# Mutating an antibody against an ABM domain-containing protein

The target is an ABM domain-containing protein from Hymenobacter metallicola.

Target sequence: MDSSHVQVARVVVNATKLDQYRAALKEQVETSMRIEPGVLLLYAVADKKNLTHITLMERYASEAARQAHMKAPHFLKYRATVKEMVQSVVLVETTPIVLEAKPQRSGKF

Starting antibody Fv, numbered sequentially along each chain: VH: EVQLVESGGGLVQPGGSLRLSCAASGFTFSDDSMHWVRQAPGKGLEWVAATDLISGKITYADSVKGRFTISADTSKNTAYLQMNSLRAEDTAVYYCARSGWGGLDTPDYWGQGTLVTVSS VL: DIQMTQSPSSLSASVGDRVTITCRASQSVSNNLAWYQQKPGKAPKLLIYSASILQSGVPSRFSGSRSGTDFTLTISSLQPEDFATYYCQQILKGYTFGQGTKVEIK

This is the structural model for those sequences.
Amino acid sequence: MDSSHVQVARVVVNATKLDQYRAALKEQVETSMRIEPGVLLLYAVADKKNLTHITLMERYASEAARQAHMKAPHFLKYRATVKEMVQSVVLVETTPIVLEAKPQRSGKF
Amino acid sequence: EVQLVESGGGLVQPGGSLRLSCAASGFTFSDDSMHWVRQAPGKGLEWVAATDLISGKITYADSVKGRFTISADTSKNTAYLQMNSLRAEDTAVYYCARSGWGGLDTPDYWGQGTLVTVSS
Amino acid sequence: DIQMTQSPSSLSASVGDRVTITCRASQSVSNNLAWYQQKPGKAPKLLIYSASILQSGVPSRFSGSRSGTDFTLTISSLQPEDFATYYCQQILKGYTFGQGTKVEIK
């Protein structure tokens, strides 16, 4: 049984702003994973053949958790910061088919 | 399907007041920004006001600041434009539109418009 | 204040013609530029956002491009339903429209 909300975002970044975008994205993601218990997963990956094409997989504990994330000061800062760095943002509603991940081994050496 | 339906237009005297409504459906209203855009007869589009329902930020065109107030009621999925101290140059068709993060805040869906006529 | 200067104010064209419309921003707006089509008595319809991205459902004969602060809407082969007024809008700082370009049948 899965009550979580899963969203995909597709972002195309202006090539001249790629380093700035990745820094802003990393800060937002790391902050969210640290301080928002309702944000369960934020994976961001770039297409190896075109680093400006970025896909985000986002998993939230609930719709309420998603809305809290959307209103968070660090997300609003990210959104305002990157508006002039990106060419497009497309949000894709999803219906989960399967949501599996292995636990990470704690105590990385 | 996204729908926006404006209402509340009509004939009003200079100095009068009118309240426009924009009833929204087919999207998560509280995630988006709502806009009012007007078009005087035979003229181009003029942006009037916006309310960002995520951040609570409200902005106005200089031509309407202090006279118009944009607001929203998320429980009714409805945006409003309170228009006070109306002038002849406020005569226009008033459109509402929505925008969101997907699409980089671009007004992508529009209502059919409601006519406001300010004349003595 | 970002001003959007759109040209021409009107043009006449025939079905099948290639039509270009330009919009110049008074300062950089990055790619935050949209193009709209409006037919008489109807609401504007979004054609292109982010300077060059086609809105879903818009025919591929429409395209947009940017060179610095200059933006171009192109209709590669004009169709009867394309006779309308076209507007640009900048969306970086505020939401300023261009003055519009009326495309009329020759």

Every structure and binding effect here is computed rather than measured.

## Heavy-chain Pro107 to Met, light-chain Asn32 to Phe

Q: Heavy-chain Pro107 has no lasting target contact, and light-chain Asn32 grazes target Lys83 and Glu84. Do Pro107 to Met and Asn32 to Phe weaken or strengthen the predicted grip?

A: They weaken it, so the starting antibody remains the working design. Phe32 packs against Lys83 and Glu84, but light-chain Ser30 loses its hold on Glu84, perhaps crowded by the ring. Met107 makes no lasting contact but could share the blame.

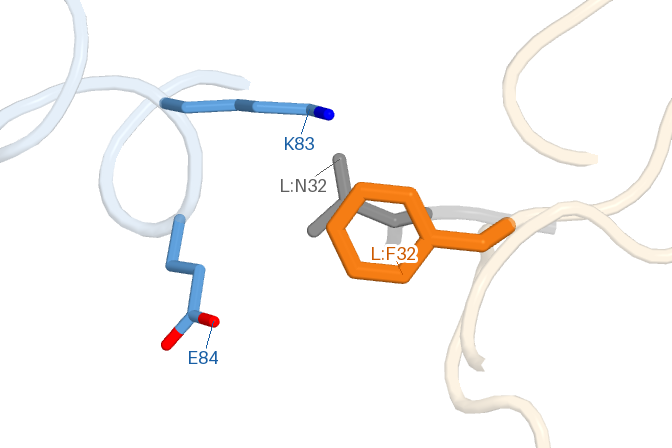
Light-chain Asn32 to Phe, with the old side chain gray, the new one orange, and target Lys83 and Glu84 blue. Dashes in these pictures mark polar contacts in a single prediction; the discussion ignores those that don't recur across predictions.

## Heavy-chain Asp105 to Ser, light-chain Ser30 to Gln

Q: Heavy-chain Asp105 forms salt bridges with target Arg79 and Lys83, while light-chain Ser30 touches target Glu84 and hydrogen-bonds to its backbone. Weaker or stronger in prediction: the binder with Ser105 and Gln30?

A: Much weaker, with no reliable binding pose. Serine cannot replace aspartate's charge, a likely cost, though the longer Gln30 may also interfere.

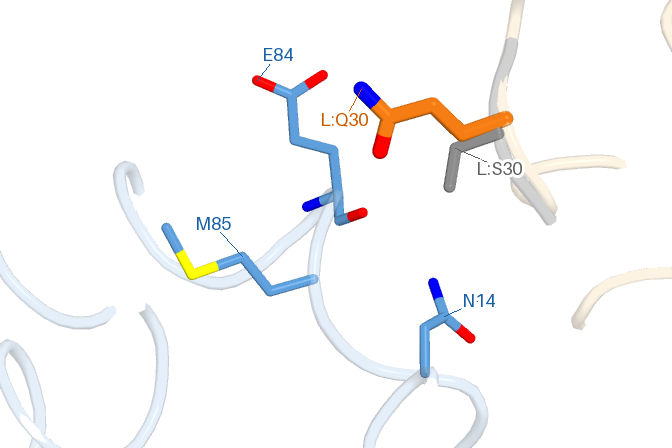
Light-chain Ser30 to Gln, overlaid on the earlier pose beside target Asn14, Glu84 and Met85.

## Heavy-chain Asp105 to Ser, light-chain Leu92 to Phe

Q: The salt-bridging heavy-chain Asp105 again becomes Ser, and light-chain Leu92, which brushes target Lys83 and Glu84, becomes Phe. Is predicted binding worse than the working design's?

A: Yes, far worse, and the antibody's placement is uncertain. Both mutants with Ser105 fare badly, suggesting that the charge matters, although neither tests it alone.

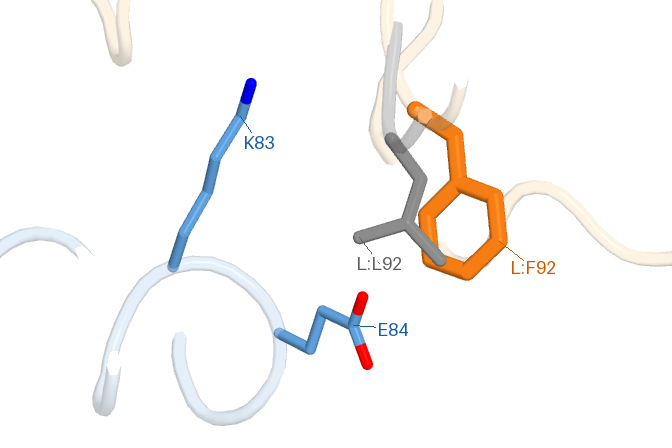
Light-chain Leu92 to Phe beside target Lys83 and Glu84.

## Heavy-chain Ile54 to Trp, light-chain Ile53 to Gln

Q: Heavy-chain Ile54 rests against target Met70 and Lys71, and light-chain Ile53 against target Gln87. Does the mutant with Trp54 and Gln53 retain less predicted affinity?

A: Yes, far less, and no dependable pose emerges. Tryptophan may be too bulky against the helix, or polar glutamine may replace isoleucine's packing poorly.

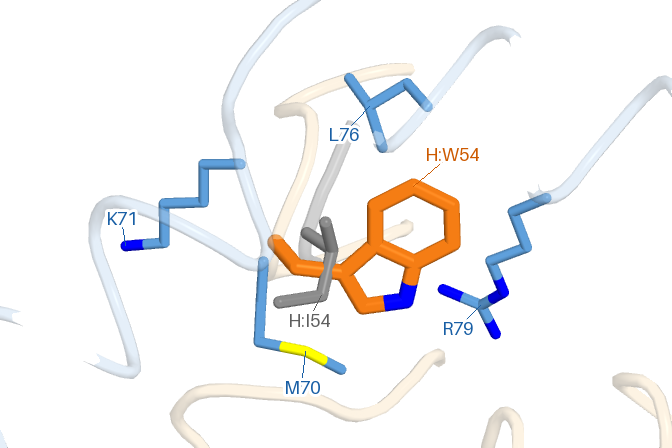
Heavy-chain Ile54 to Trp with target Met70, Lys71, Leu76 and Arg79.

## Heavy-chain Ser55 to Gly, light-chain Leu92 to Pro

Q: Heavy-chain Ser55 sits against target Leu76, and light-chain Leu92 skims target Lys83 and Glu84. Do Ser55 to Gly and Leu92 to Pro loosen or tighten the modelled grip?

A: They loosen it. Neither new residue keeps steady contact, light-chain Ser30 releases Glu84, and light-chain Ile91 loses its backbone hydrogen bond to Lys83. Proline restricts a backbone while glycine frees it, so either loop may change shape.

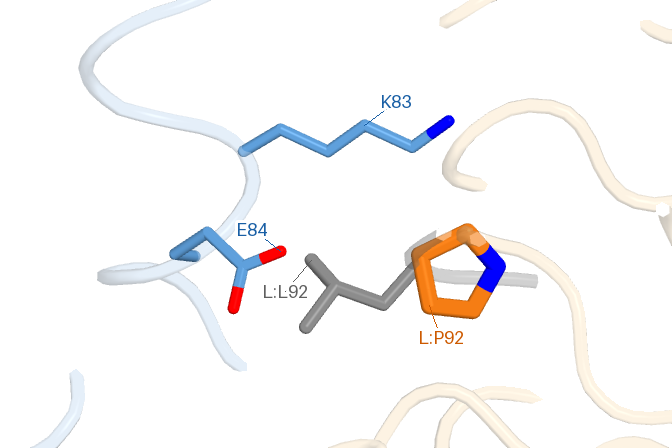
Light-chain Leu92 to Pro near target Lys83 and Glu84.

## Heavy-chain Ser30 to Leu, light-chain Tyr49 to Asp

Q: Heavy-chain Ser30 just reaches target Gln67, and light-chain framework residue Tyr49 grazes target Ser88 and Val90. Weaker or stronger, as computed: the binder with Leu30 and Asp49?

A: Much weaker, without a trustworthy pose. Such faint original contacts do not explain the drop, though the tyrosine ring might support neighbouring loops.

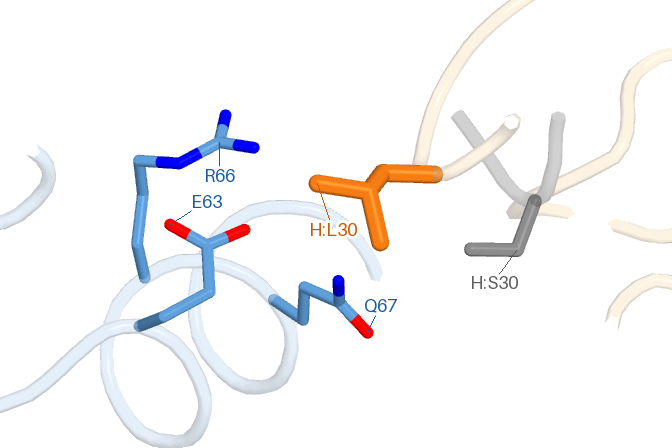
Heavy-chain Ser30 to Leu with target Glu63, Arg66 and Gln67.

## Light-chain Ile91 to Val

Q: Light-chain Ile91 hydrogen-bonds through its backbone to target Lys83. Is the Val91 mutant predicted to bind worse than the working design?

A: No, it binds better in the model and becomes the working design. The backbone bond survives, and heavy-chain Trp101 gains packing against Lys83. Trimming a methyl group may let the surrounding residues settle closer.

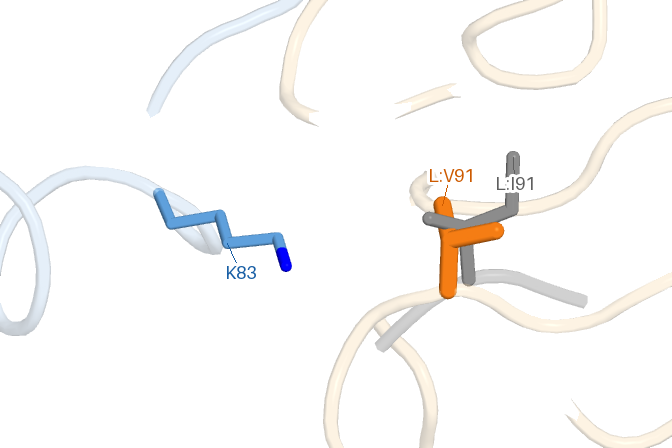
Light-chain Ile91 to Val beside target Lys83.

## Heavy-chain Gly102 to Ala, light-chain Asn32 to Leu

Q: Heavy-chain Gly102 lightly touches target Val89 and Leu91, and light-chain Asn32 now leans on target Lys83. Does the mutant with Ala102 and Leu32 retain less computed affinity?

A: No, it holds more, and both mutations are kept. Ala102 packs against target Leu91, which heavy-chain Trp101 releases, and Leu32 stays on Lys83. Light-chain Ile53 and Leu92 lose their packing on target Gln87 and Lys83, respectively. Modest nonpolar additions may improve the fit, but neither mutation can be credited separately.

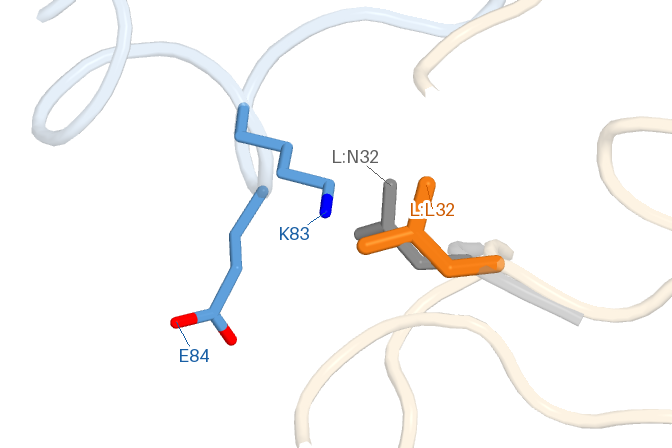
Light-chain Asn32 to Leu with target Lys83 and Glu84.

## Heavy-chain Thr28 to Asp, light-chain Ser50 to Gln

Q: Heavy-chain Thr28 brushes target Arg66, and light-chain Ser50 hydrogen-bonds to the backbone of target Gln87. Do Thr28 to Asp and Ser50 to Gln weaken or strengthen the predicted grip?

A: They weaken it greatly. Asp28 finds no steady partner, and Gln50 trades the hydrogen bond for packing against target Ser88. Heavy-chain Asp31 also ends up near the like-charged target Glu63, and heavy-chain Trp101 leaves target Lys83. Glutamine may be too long to make serine's bond.

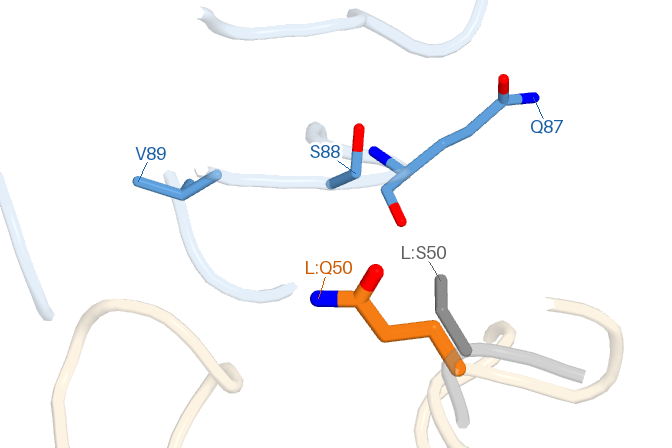
Light-chain Ser50 to Gln beside target Gln87, Ser88 and Val89.

## Heavy-chain Trp101 to Asp, light-chain Leu92 to Phe

Q: Heavy-chain Trp101 lies across target Arg79, Val82, Lys83 and Val89, while light-chain Leu92 touches target Glu84. Weaker or stronger in the model: the binder with Asp101 and Phe92?

A: Far weaker, and the pose is unresolved. An acid might seem suited to arginine and lysine, but their hydrocarbon stems and the valines probably favor a broad ring. Phe92 may add to the loss.

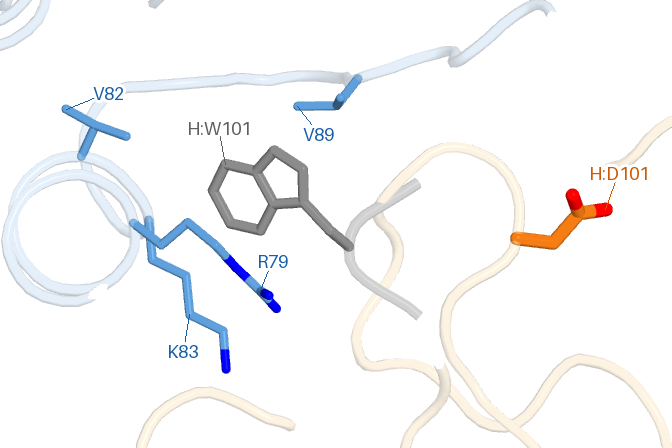
Heavy-chain Trp101 to Asp, overlaid on the earlier pose with target Arg79, Val82, Lys83 and Val89.

## Heavy-chain Asp31 to Glu, heavy-chain Gly100 to Asn

Q: Heavy-chain Asp31 forms a salt bridge with target Arg66, and heavy-chain Gly100 has no stable target contact. Is predicted binding worse with Glu31 and Asn100?

A: No, it's better, and both join the working design. Glu31 keeps the bridge despite sitting near the like-charged target Glu63, while Asn100 makes no lasting contact. Light-chain Asn31 gains a hydrogen bond to the backbone of target Val86, and packing on target Glu84 passes from light-chain Leu92 to Leu32. The benefit may be indirect and could come from either mutation.

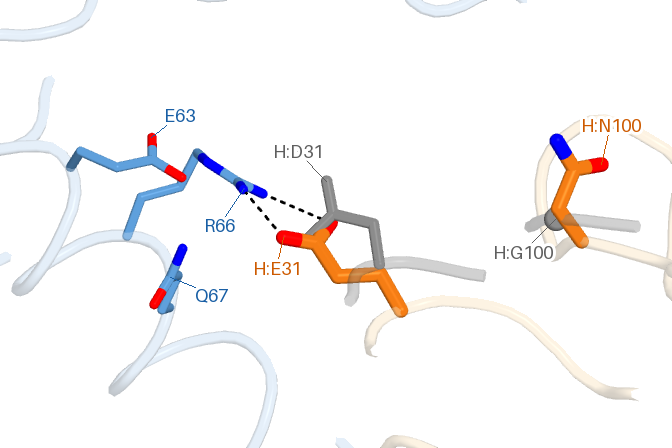
Heavy-chain Asp31 to Glu and Gly100 to Asn with target Glu63, Arg66 and Gln67.

## Light-chain Leu32 to Lys

Q: Light-chain Leu32 nestles against target Lys83 and Glu84. Does the Lys32 mutant retain less predicted affinity than the working design?

A: Yes, it retains less. Lys32 hydrogen-bonds to the backbones of target Lys83 and Val86, and heavy-chain Asp52 gains a salt bridge to target Arg79, but light-chain Asn31 loses its bonds to target Asn14 and Val86. Replacing nonpolar packing with a positive charge beside Lys83 probably costs more than the new bonds return.

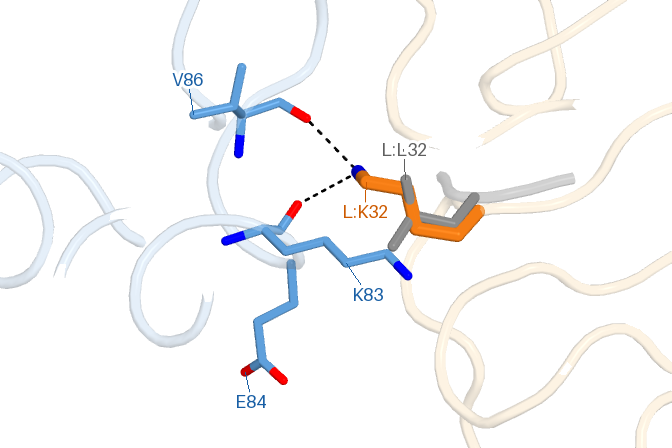
Light-chain Leu32 to Lys near target Lys83, Glu84 and Val86.

## Light-chain Asn31 to Ser

Q: Light-chain Asn31 hydrogen-bonds to target Asn14 and the backbone of target Val86. Does Asn31 to Ser weaken or strengthen the modelled grip?

A: Neither, it is essentially unchanged, and Asn31 stays. Ser31 only grazes target Val86 and Gln87. The lost bonds apparently add little, perhaps because water serves these groups about as well.

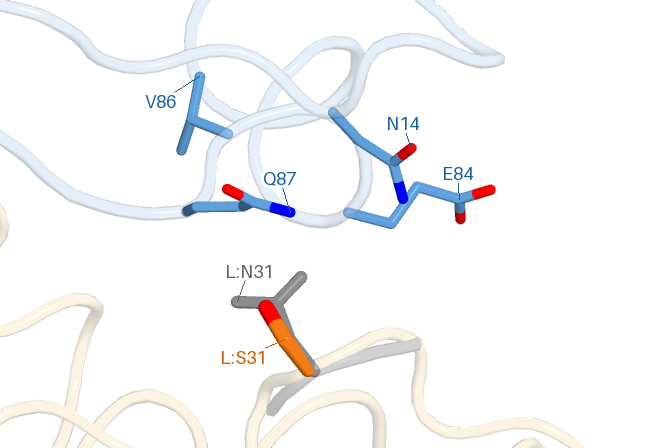
Light-chain Asn31 to Ser with target Asn14, Glu84, Val86 and Gln87.

## Heavy-chain Glu31 to Leu

Q: Heavy-chain Glu31 pairs with target Arg66 while lying close to target Glu63. Weaker or stronger in prediction: the binder with Leu31?

A: Weaker, so Glu31 stays. Leucine packs against target Gln67 and Met70, but the salt bridge disappears, as does light-chain Asn31's bond to target Val86. Attraction to Arg66 seems to outweigh both the new packing and any relief from Glu63.

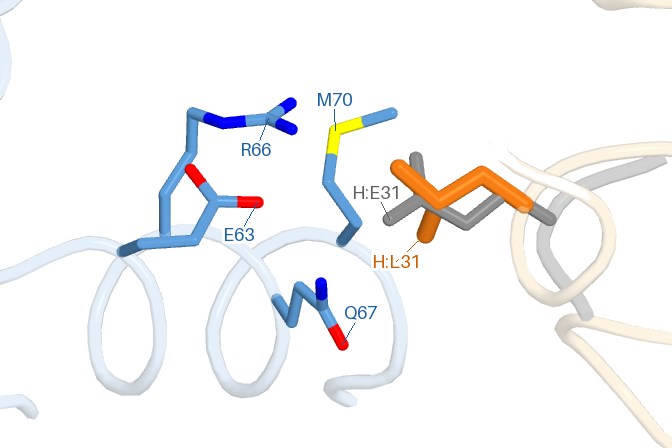
Heavy-chain Glu31 to Leu beside target Glu63, Arg66, Gln67 and Met70.

## Heavy-chain Trp101 to Gln, light-chain Leu32 to Lys

Q: Heavy-chain Trp101 covers target Arg79, Val82, Lys83 and Val89, and light-chain Leu32 meets target Lys83 and Glu84. Is the mutant with Gln101 and Lys32 expected to bind worse?

A: Yes, far worse. Gln101 packs only against Arg79, and Lys32 again bonds to the target backbone at Lys83 and Val86. The drop exceeds that from Lys32 alone, suggesting that tryptophan's broad surface matters.

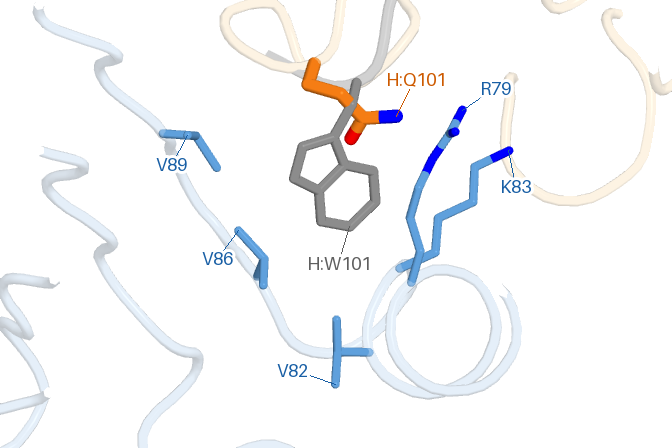
Heavy-chain Trp101 to Gln with target Arg79, Val82, Lys83, Val86 and Val89.

## What this target wants from a binder

The best design carries heavy-chain Asp31 to Glu, Gly100 to Asn and Gly102 to Ala, plus light-chain Asn32 to Leu and Ile91 to Val. It is predicted to bind far better than the start, with a confidently modelled interface.

Final sequence: VH: EVQLVESGGGLVQPGGSLRLSCAASGFTFSEDSMHWVRQAPGKGLEWVAATDLISGKITYADSVKGRFTISADTSKNTAYLQMNSLRAEDTAVYYCARSNWAGLDTPDYWGQGTLVTVSS VL: DIQMTQSPSSLSASVGDRVTITCRASQSVSNLLAWYQQKPGKAPKLLIYSASILQSGVPSRFSGSRSGTDFTLTISSLQPEDFATYYCQQVLKGYTFGQGTKVEIK

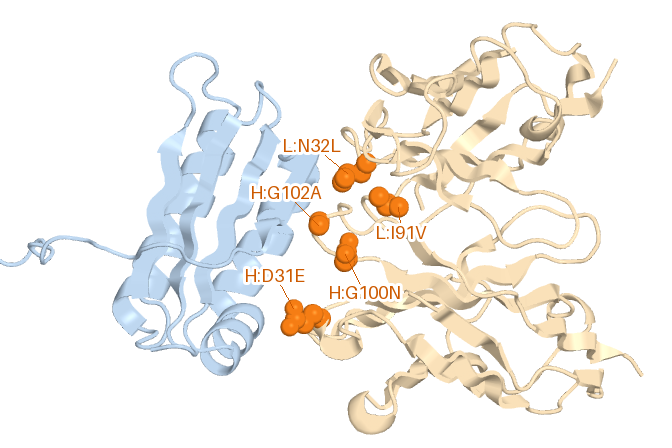
The final complex, with the target pale blue, the binder pale orange and the changed side chains as orange spheres.

The predictions favor a large aromatic at heavy-chain 101, spanning target Arg79, Val82, Lys83 and Val89, with acids at heavy-chain 105 and 31 facing target Lys83 and Arg66, respectively. Aliphatic residues fill out the heavy chain's share: Ile54 on target Met70 and Lys71, Ala102 on target Leu91, and Leu104 on target Val86 and Gln87.

On the light chain, they favor Val91 and Leu32 around target Lys83, and short serines at 30 and 50 that bond to the target backbone. Light-chain 31 accepts Asn or Ser.

The predictions argue against lysine at light-chain 32 and against losing the heavy-chain tryptophan or either acid. Judging only from paired mutations, they also discourage extra bulk at heavy-chain 30 and 54 or light-chain 30 and 50, along with light-chain Phe32, Asp49, Gln53, and Phe or Pro at 92.